# A nanobody against 7,8-dihydroneopterin aldolase

The binder covers two helices of 7,8-dihydroneopterin aldolase from Gammaproteobacteria, the loop between them, and a strand and tail at the C-terminus. All structures and effects on binding here are computed predictions, not measurements.

Target: MSDNVFIENIPTQAVIGVHTFEKAAAQKLLVSVEMATDIRQAAETDDIQYALDYDAISRFIDEFVRASRYALLEALAENLAAALFANFAMQSITLRLQKPGAITYTQQVGLLIHRQRPQD

Starting nanobody: DVQLQESGGGSVQAGGSLTLSCTASGLFVSLAIMGWYRQAPGKERELIATILDTGGIIYKDSVQGRFIITRDNTGDNTKSTVTLQMNRLKPEDTAVYYCNTADPFTYRATWGQGTRVTVSS

The two are predicted to dock like this:
Amino acid sequence: MSDNVFIENIPTQAVIGVHTFEKAAAQKLLVSVEMATDIRQAAETDDIQYALDYDAISRFIDEFVRASRYALLEALAENLAAALFANFAMQSITLRLQKPGAITYTQQVGLLIHRQRPQD
Amino acid sequence: DVQLQESGGGSVQAGGSLTLSCTASGLFVSLAIMGWYRQAPGKERELIATILDTGGIIYKDSVQGRFIITRDNTGDNTKSTVTLQMNRLKPEDTAVYYCNTADPFTYRATWGQGTRVTVSS
Repeated sequence: MSDNVFIENIPTQAVIGVHTFEKAAAQKLLVSVEMATDIRQAAETDDIQYALDYDAISRFIDEFVRASRYALLEALAENLAAALFANFAMQSITLRLQKPGAITYTQQVGLLIHRQRPQD
Repeated sequence: DVQLQESGGGSVQAGGSLTLSCTASGLFVSLAIMGWYRQAPGKERELIATILDTGGIIYKDSVQGRFIITRDNTGDNTKSTVTLQMNRLKPEDTAVYYCNTADPFTYRATWGQGTRVTVSS
């Protein structure tokens, strides 16, 4: 069990899909991320340089998703997780991608993944 | 295994241009996300440009409009060359520039050795 920090429901959009009409227009998405990180050094020092930068992470996620054109949400999620590990210090990521209002009998449908930073 | 070779660094005067090149070799390397980072003396390494396997591009605000990233892949997916055209260079662009790949299947990043860029006034 580890300390987690989180950002919920980042509003963004991406071109997703294989059909021509899907590739013509971006679809709205909500992205939530939960990240394992050791918060003790930031808490002990009260120094922001030891904490995850939530604003930078939120902006990175939005920019990444808007720049992407994957056929599948699964591919978008895998590539986003890899990019997050390459650019930020979190030890693990729980990533939720949701399409608001996609199915009439449910509020949202989407994808949830859990990934760990590889150890050497 | 992915191998990276960077080139194109050097010294220029402010306002000048340089082109950096990074060739990544490996199985399915064209499917990796590639990026350019830089590290100025005494500072942490920072991402300046990312190019997705799908062709999407992200720039750090401080280089937007001055730097241009492009990507060329071989048809068998075993090589990917990323080029960073750096225009209107400023002294604050002085840094060691690193290329990397981020693998969406293993989540490992591979880093180049770095190429030094010096911009003098």

Numbering runs sequentially along each chain, not by an antibody scheme. Every change is made in the binder, and each round is compared with the baseline, the best design so far.

## CDR1 and CDR3 at the helices

Round 1. In which direction do Leu31 to Ile and Pro104 to Ile push predicted binding?

Result: Sharply downward. Leu31 grazes target Asn79, and Pro104 rests against target Glu78 and Asn79. The variant has no reliable pose, and neither change can be blamed alone.

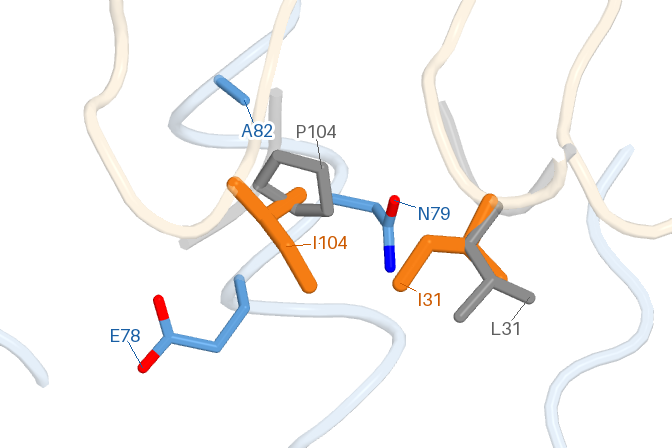
Leu31 to Ile and Pro104 to Ile near target Glu78, Asn79 and Ala82, with old side chains gray, new ones orange and target residues blue. Each close-up shows one of several predicted models, with close polar atoms joined by dashes; the discussion ignores those that don't recur across predictions.

Round 2. How would Ile33 to Leu alter the interaction?

Result: It is predicted to weaken it. Leucine keeps isoleucine's contacts with target Phe64 and Asn79 and adds Ala83, while binder Pro104 loses target Glu78. Both side chains are hydrophobic and similar in size, so branching may matter here.

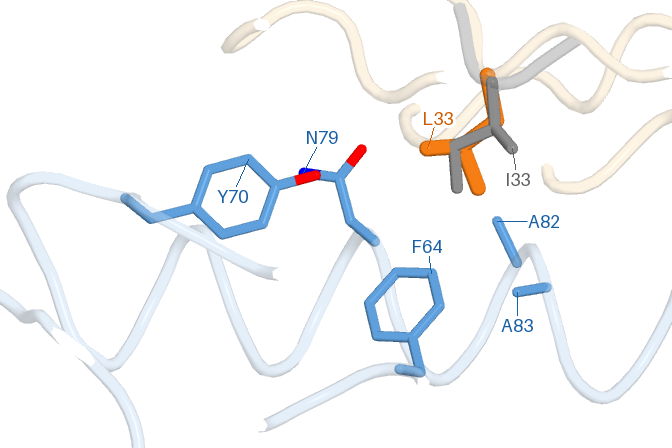
Ile33 to Leu beside target Phe64, Asn79 and Ala83.

## Around the target's Tyr70 loop

Round 3. Do Asp53 to Tyr and Ile58 to Val improve the fit?

Result: No, predicted binding worsens greatly. In CDR2, Asp53 hydrogen-bonds to target Tyr70, and Ile58 lies across target Glu63, Phe64 and Ala67. No dependable pose emerges; added bulk at 53 or lost hydrophobic surface at 58 could be responsible.

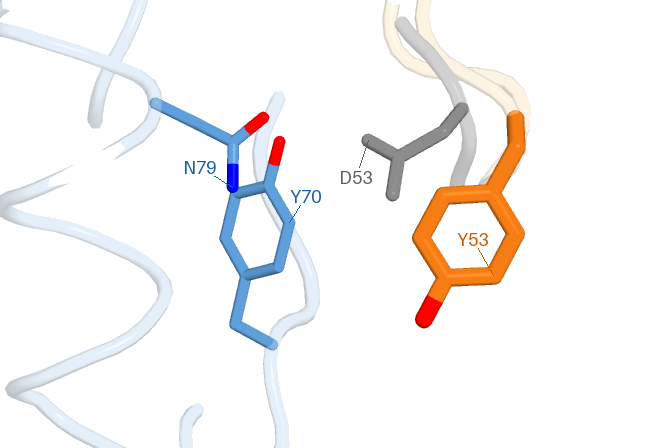
Asp53 to Tyr, laid onto the earlier pose, near target Tyr70 and Asn79.

Round 4. What consequence do Ile33 to Gln and Thr54 to Val have?

Result: Predicted binding becomes far weaker, with no trustworthy pose. Glutamine brings a polar group to the site facing target Phe64, while valine removes a hydroxyl beside target Arg69 and Tyr70. Either might be costly.

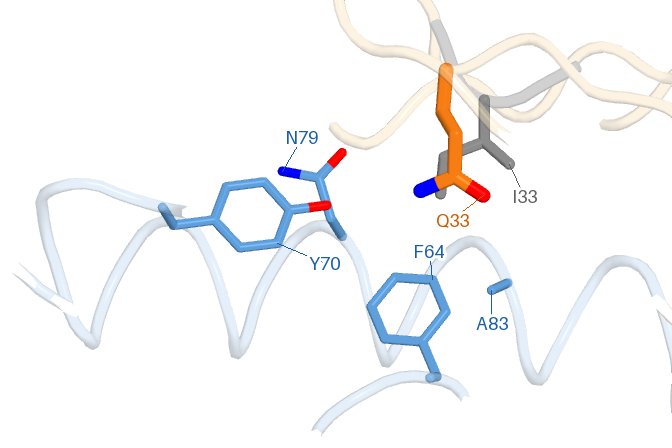
Ile33 to Gln near target Phe64, Tyr70 and Asn79.

Round 5. Which way does Asp53 to Asn move predicted binding?

Result: Upward. Asparagine keeps the hydrogen bond to target Tyr70 and adds one to target Asn79. Unlike aspartate, its neutral amide can donate as well as accept, which probably suits this site. Binder Pro104 again loses target Glu78, so that loss need not be harmful. Asn53 joins the baseline.

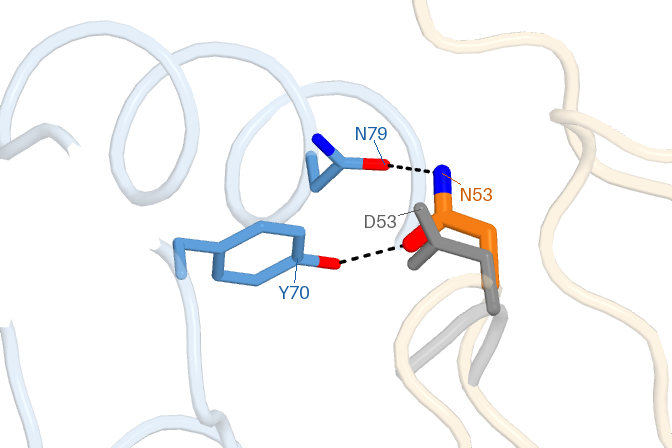
Asp53 to Asn with target Tyr70 and Asn79.

Round 6. How would Leu52 to Phe affect the interaction?

Result: It is expected to weaken it severely. Leu52 nestles against target Phe64, Ala67 and Ser68. Phenylalanine yields no credible pose, perhaps because its rigid ring needs more room.

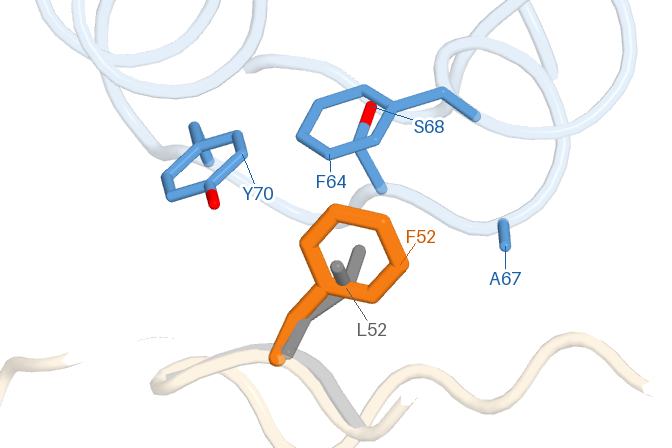
Leu52 to Phe, laid onto the earlier pose, near target Phe64, Ala67 and Ser68.

Round 7. Does Thr54 to Gly improve complementarity?

Result: No, computed binding is much worse, and the pose becomes uncertain. Thr54 leans on target Tyr70. Glycine removes that side chain and may also loosen CDR2.

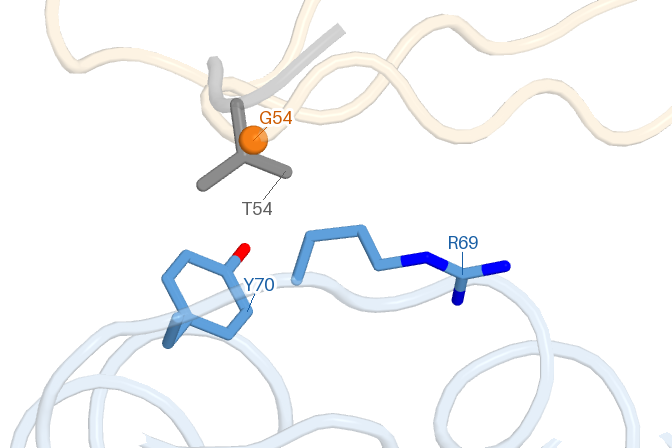
Thr54 to Gly beside target Arg69 and Tyr70.

## The helix face and its margins

Round 8. What does Ala32 to Thr do to binding?

Result: Predicted binding becomes stronger. Neither side chain at this CDR1 position touches the target steadily, so contacts do not explain the gain. Thr32 is carried forward.

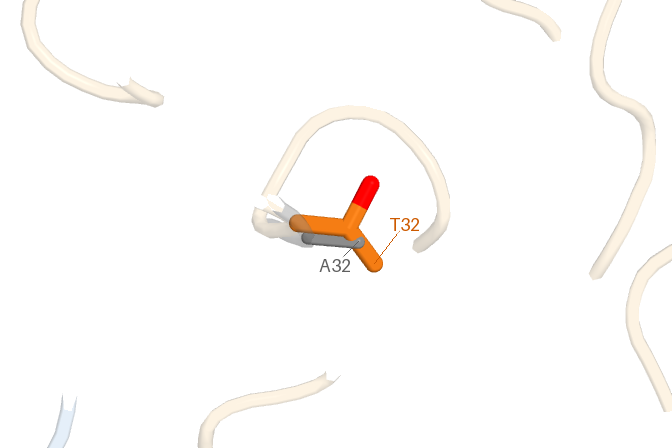
Ala32 to Thr, with no target residue close enough to draw.

Round 9. In which direction does Pro104 to Phe shift predicted binding?

Result: Downward. Proline now touches target Asn79, and phenylalanine reaches Glu78 too. The added contact does not pay, possibly because a large hydrophobic group suits these polar neighbors poorly.

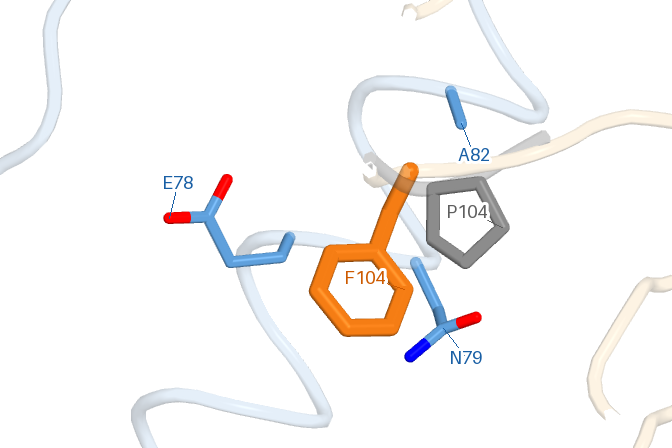
Pro104 to Phe near target Glu78, Asn79 and Ala82.

Round 10. How would Ile33 to Leu with Thr54 to Leu alter the interaction?

Result: It is predicted to weaken it greatly. Leu33 again adds target Ala83, and Leu54 keeps threonine's contact with target Tyr70, but binder Asn53 stops packing against that ring. Leu33 was unfavorable alone; Leu54 may add to the cost.

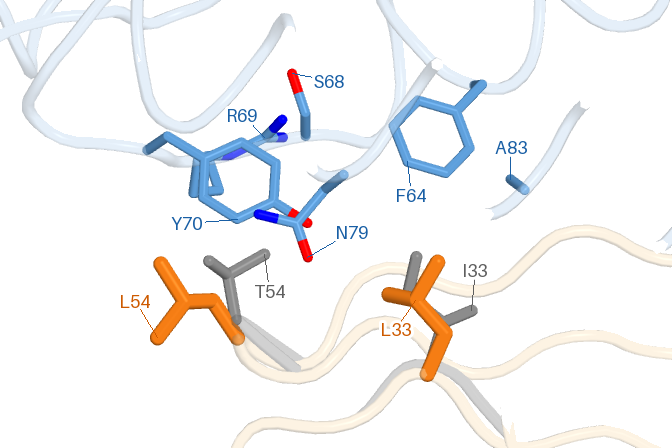
Ile33 to Leu and Thr54 to Leu near target Phe64, Tyr70 and Asn79.

## CDR3 and the target's C-terminal region

Round 11. Does Tyr107 to Arg give a better fit?

Result: No, predicted binding falls steeply. Tyr107 hydrogen-bonds to target Glu78 and Arg115 and sits among Ala81, Ala82, Phe85, Arg115 and Pro118. Arginine gives no reliable pose, plausibly because it trades the ring for a positive charge beside target Arg115.

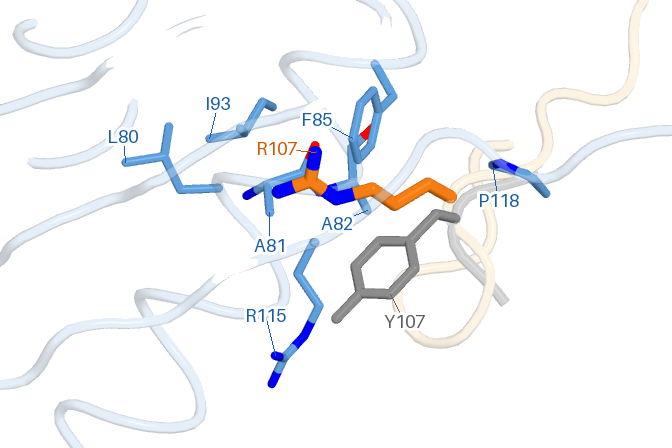
Tyr107 to Arg, laid onto the earlier pose, near target Ala81, Phe85, Arg115 and Pro118.

Round 12. What consequence does Thr106 to Ala have?

Result: Modelled binding becomes far weaker, with no dependable pose. Thr106 only brushes target Pro118, too little to explain this. It may help shape the loop carrying binder Tyr107.

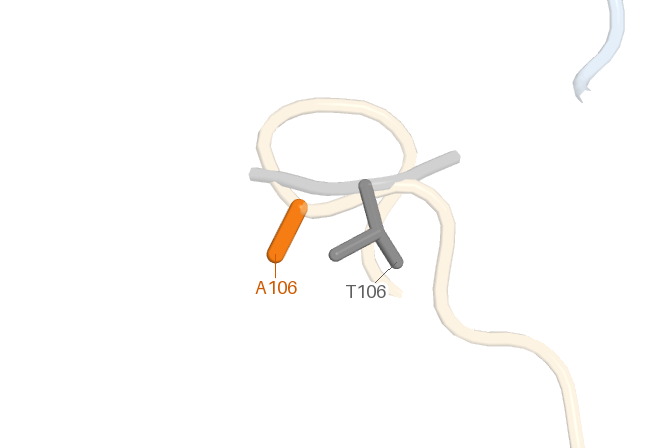
Thr106 to Ala, laid onto the earlier pose, with no target residue close enough to draw.

## CDR2 and CDR3 along the helices

Round 13. Which way does Ile57 to Val push predicted binding?

Result: Downward. Both side chains merely graze target Ala67, so the contacts leave the drop unexplained.

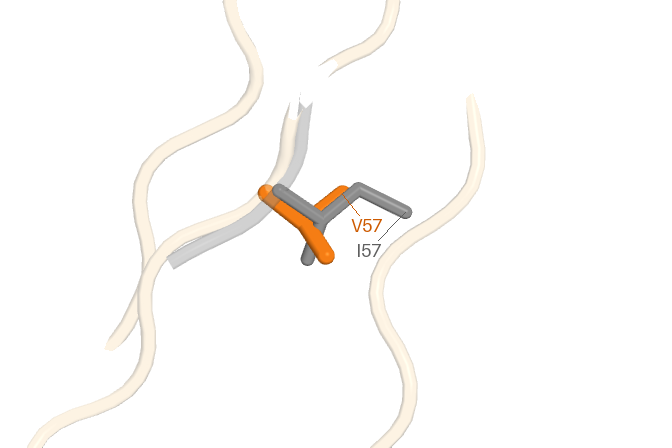
Ile57 to Val, with no target residue close enough to draw.

Round 14. How would Pro104 to Ala with Ala109 to Thr affect the interaction?

Result: It is predicted to strengthen it. Ala104 touches target Glu78 as well as Asn79, and Thr109 settles against target Ala86, which Ala109 only skimmed. A small residue at 104 and a fuller one at 109 may both help, but their shares cannot be separated. Both enter the baseline.

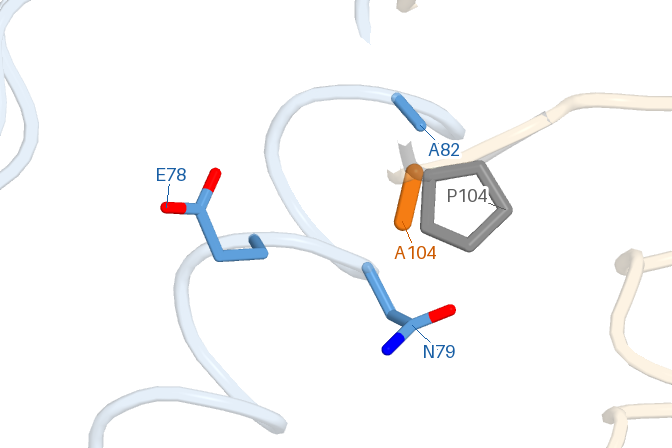
Pro104 to Ala beside target Glu78, Asn79 and Ala82.

Round 15. Do Asn53 to Ser and Ile58 to Leu improve complementarity?

Result: No, predicted binding is about the same. Serine loses asparagine's hydrogen bonds and only grazes target Tyr70, while Leu58 keeps isoleucine's contacts with target Glu63, Phe64 and Ala67. Binder Ile33 gains target Ala83, and binder Leu52 loses target Ala67. These effects may offset each other, and the baseline stays.

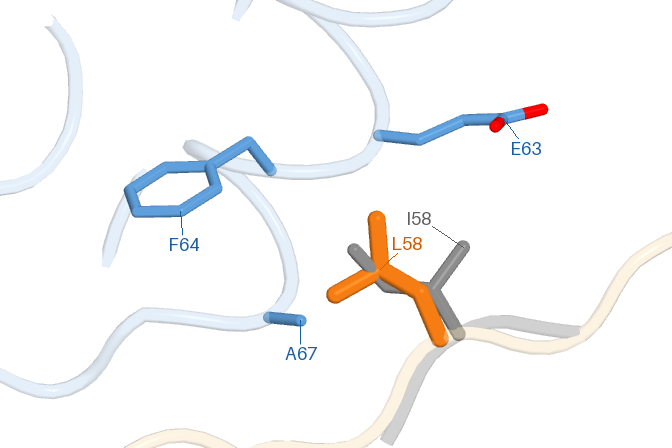
Ile58 to Leu against target Glu63, Phe64 and Ala67.

Round 16. What does Gly56 to Val do to binding?

Result: Predicted binding becomes much weaker, with no credible pose. Gly56 lightly touches target Ala67. Valine may crowd that spot or resist a backbone turn that glycine allows.

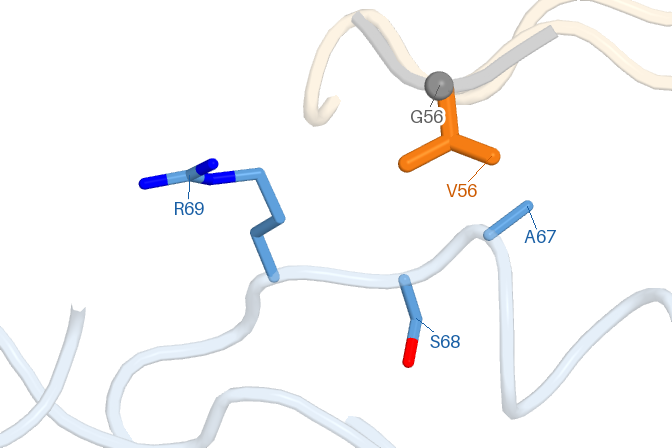
Gly56 to Val, laid onto the earlier pose, near target Ala67, Ser68 and Arg69.

## What this surface wants

The best design comes from round 14 and carries Ala32 to Thr, Asp53 to Asn, Pro104 to Ala and Ala109 to Thr. Its interface is confidently modelled, and its predicted binding is far better than the starting design's.

Final nanobody: DVQLQESGGGSVQAGGSLTLSCTASGLFVSLTIMGWYRQAPGKERELIATILNTGGIIYKDSVQGRFIITRDNTGDNTKSTVTLQMNRLKPEDTAVYYCNTADAFTYRTTWGQGTRVTVSS

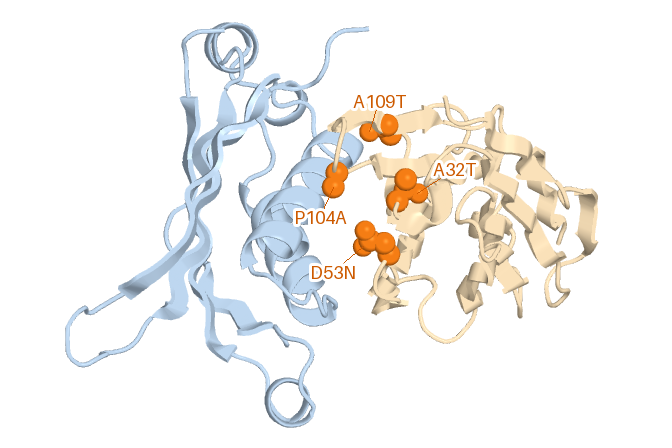
The final complex, with the target pale blue, the binder pale orange and changed side chains as orange spheres.

The predictions favor aliphatic side chains around target Phe64, supplied by binder Ile33, Leu52 and Ile58. At target Tyr70, they favor threonine at binder position 54 and asparagine over aspartate at 53, although serine is tolerated there alongside Leu58. In CDR3, they favor Tyr107, whose ring and hydroxyl suit the site between target Glu78, Phe85 and Arg115, and the pairing of Ala104 with Thr109.

Binder Tyr37, Leu47 and Arg108 also contact the target, at Asn87, Phe60 and the C-terminal tail respectively, but remain untested.

The predictions disfavor phenylalanine at binder positions 52 and 104, leucine at 33, glycine at 54 and arginine at 107. They also favor Thr32, Gly56, Ile57 and Thr106 over the alternatives tried, so even binder residues with little target contact deserve care.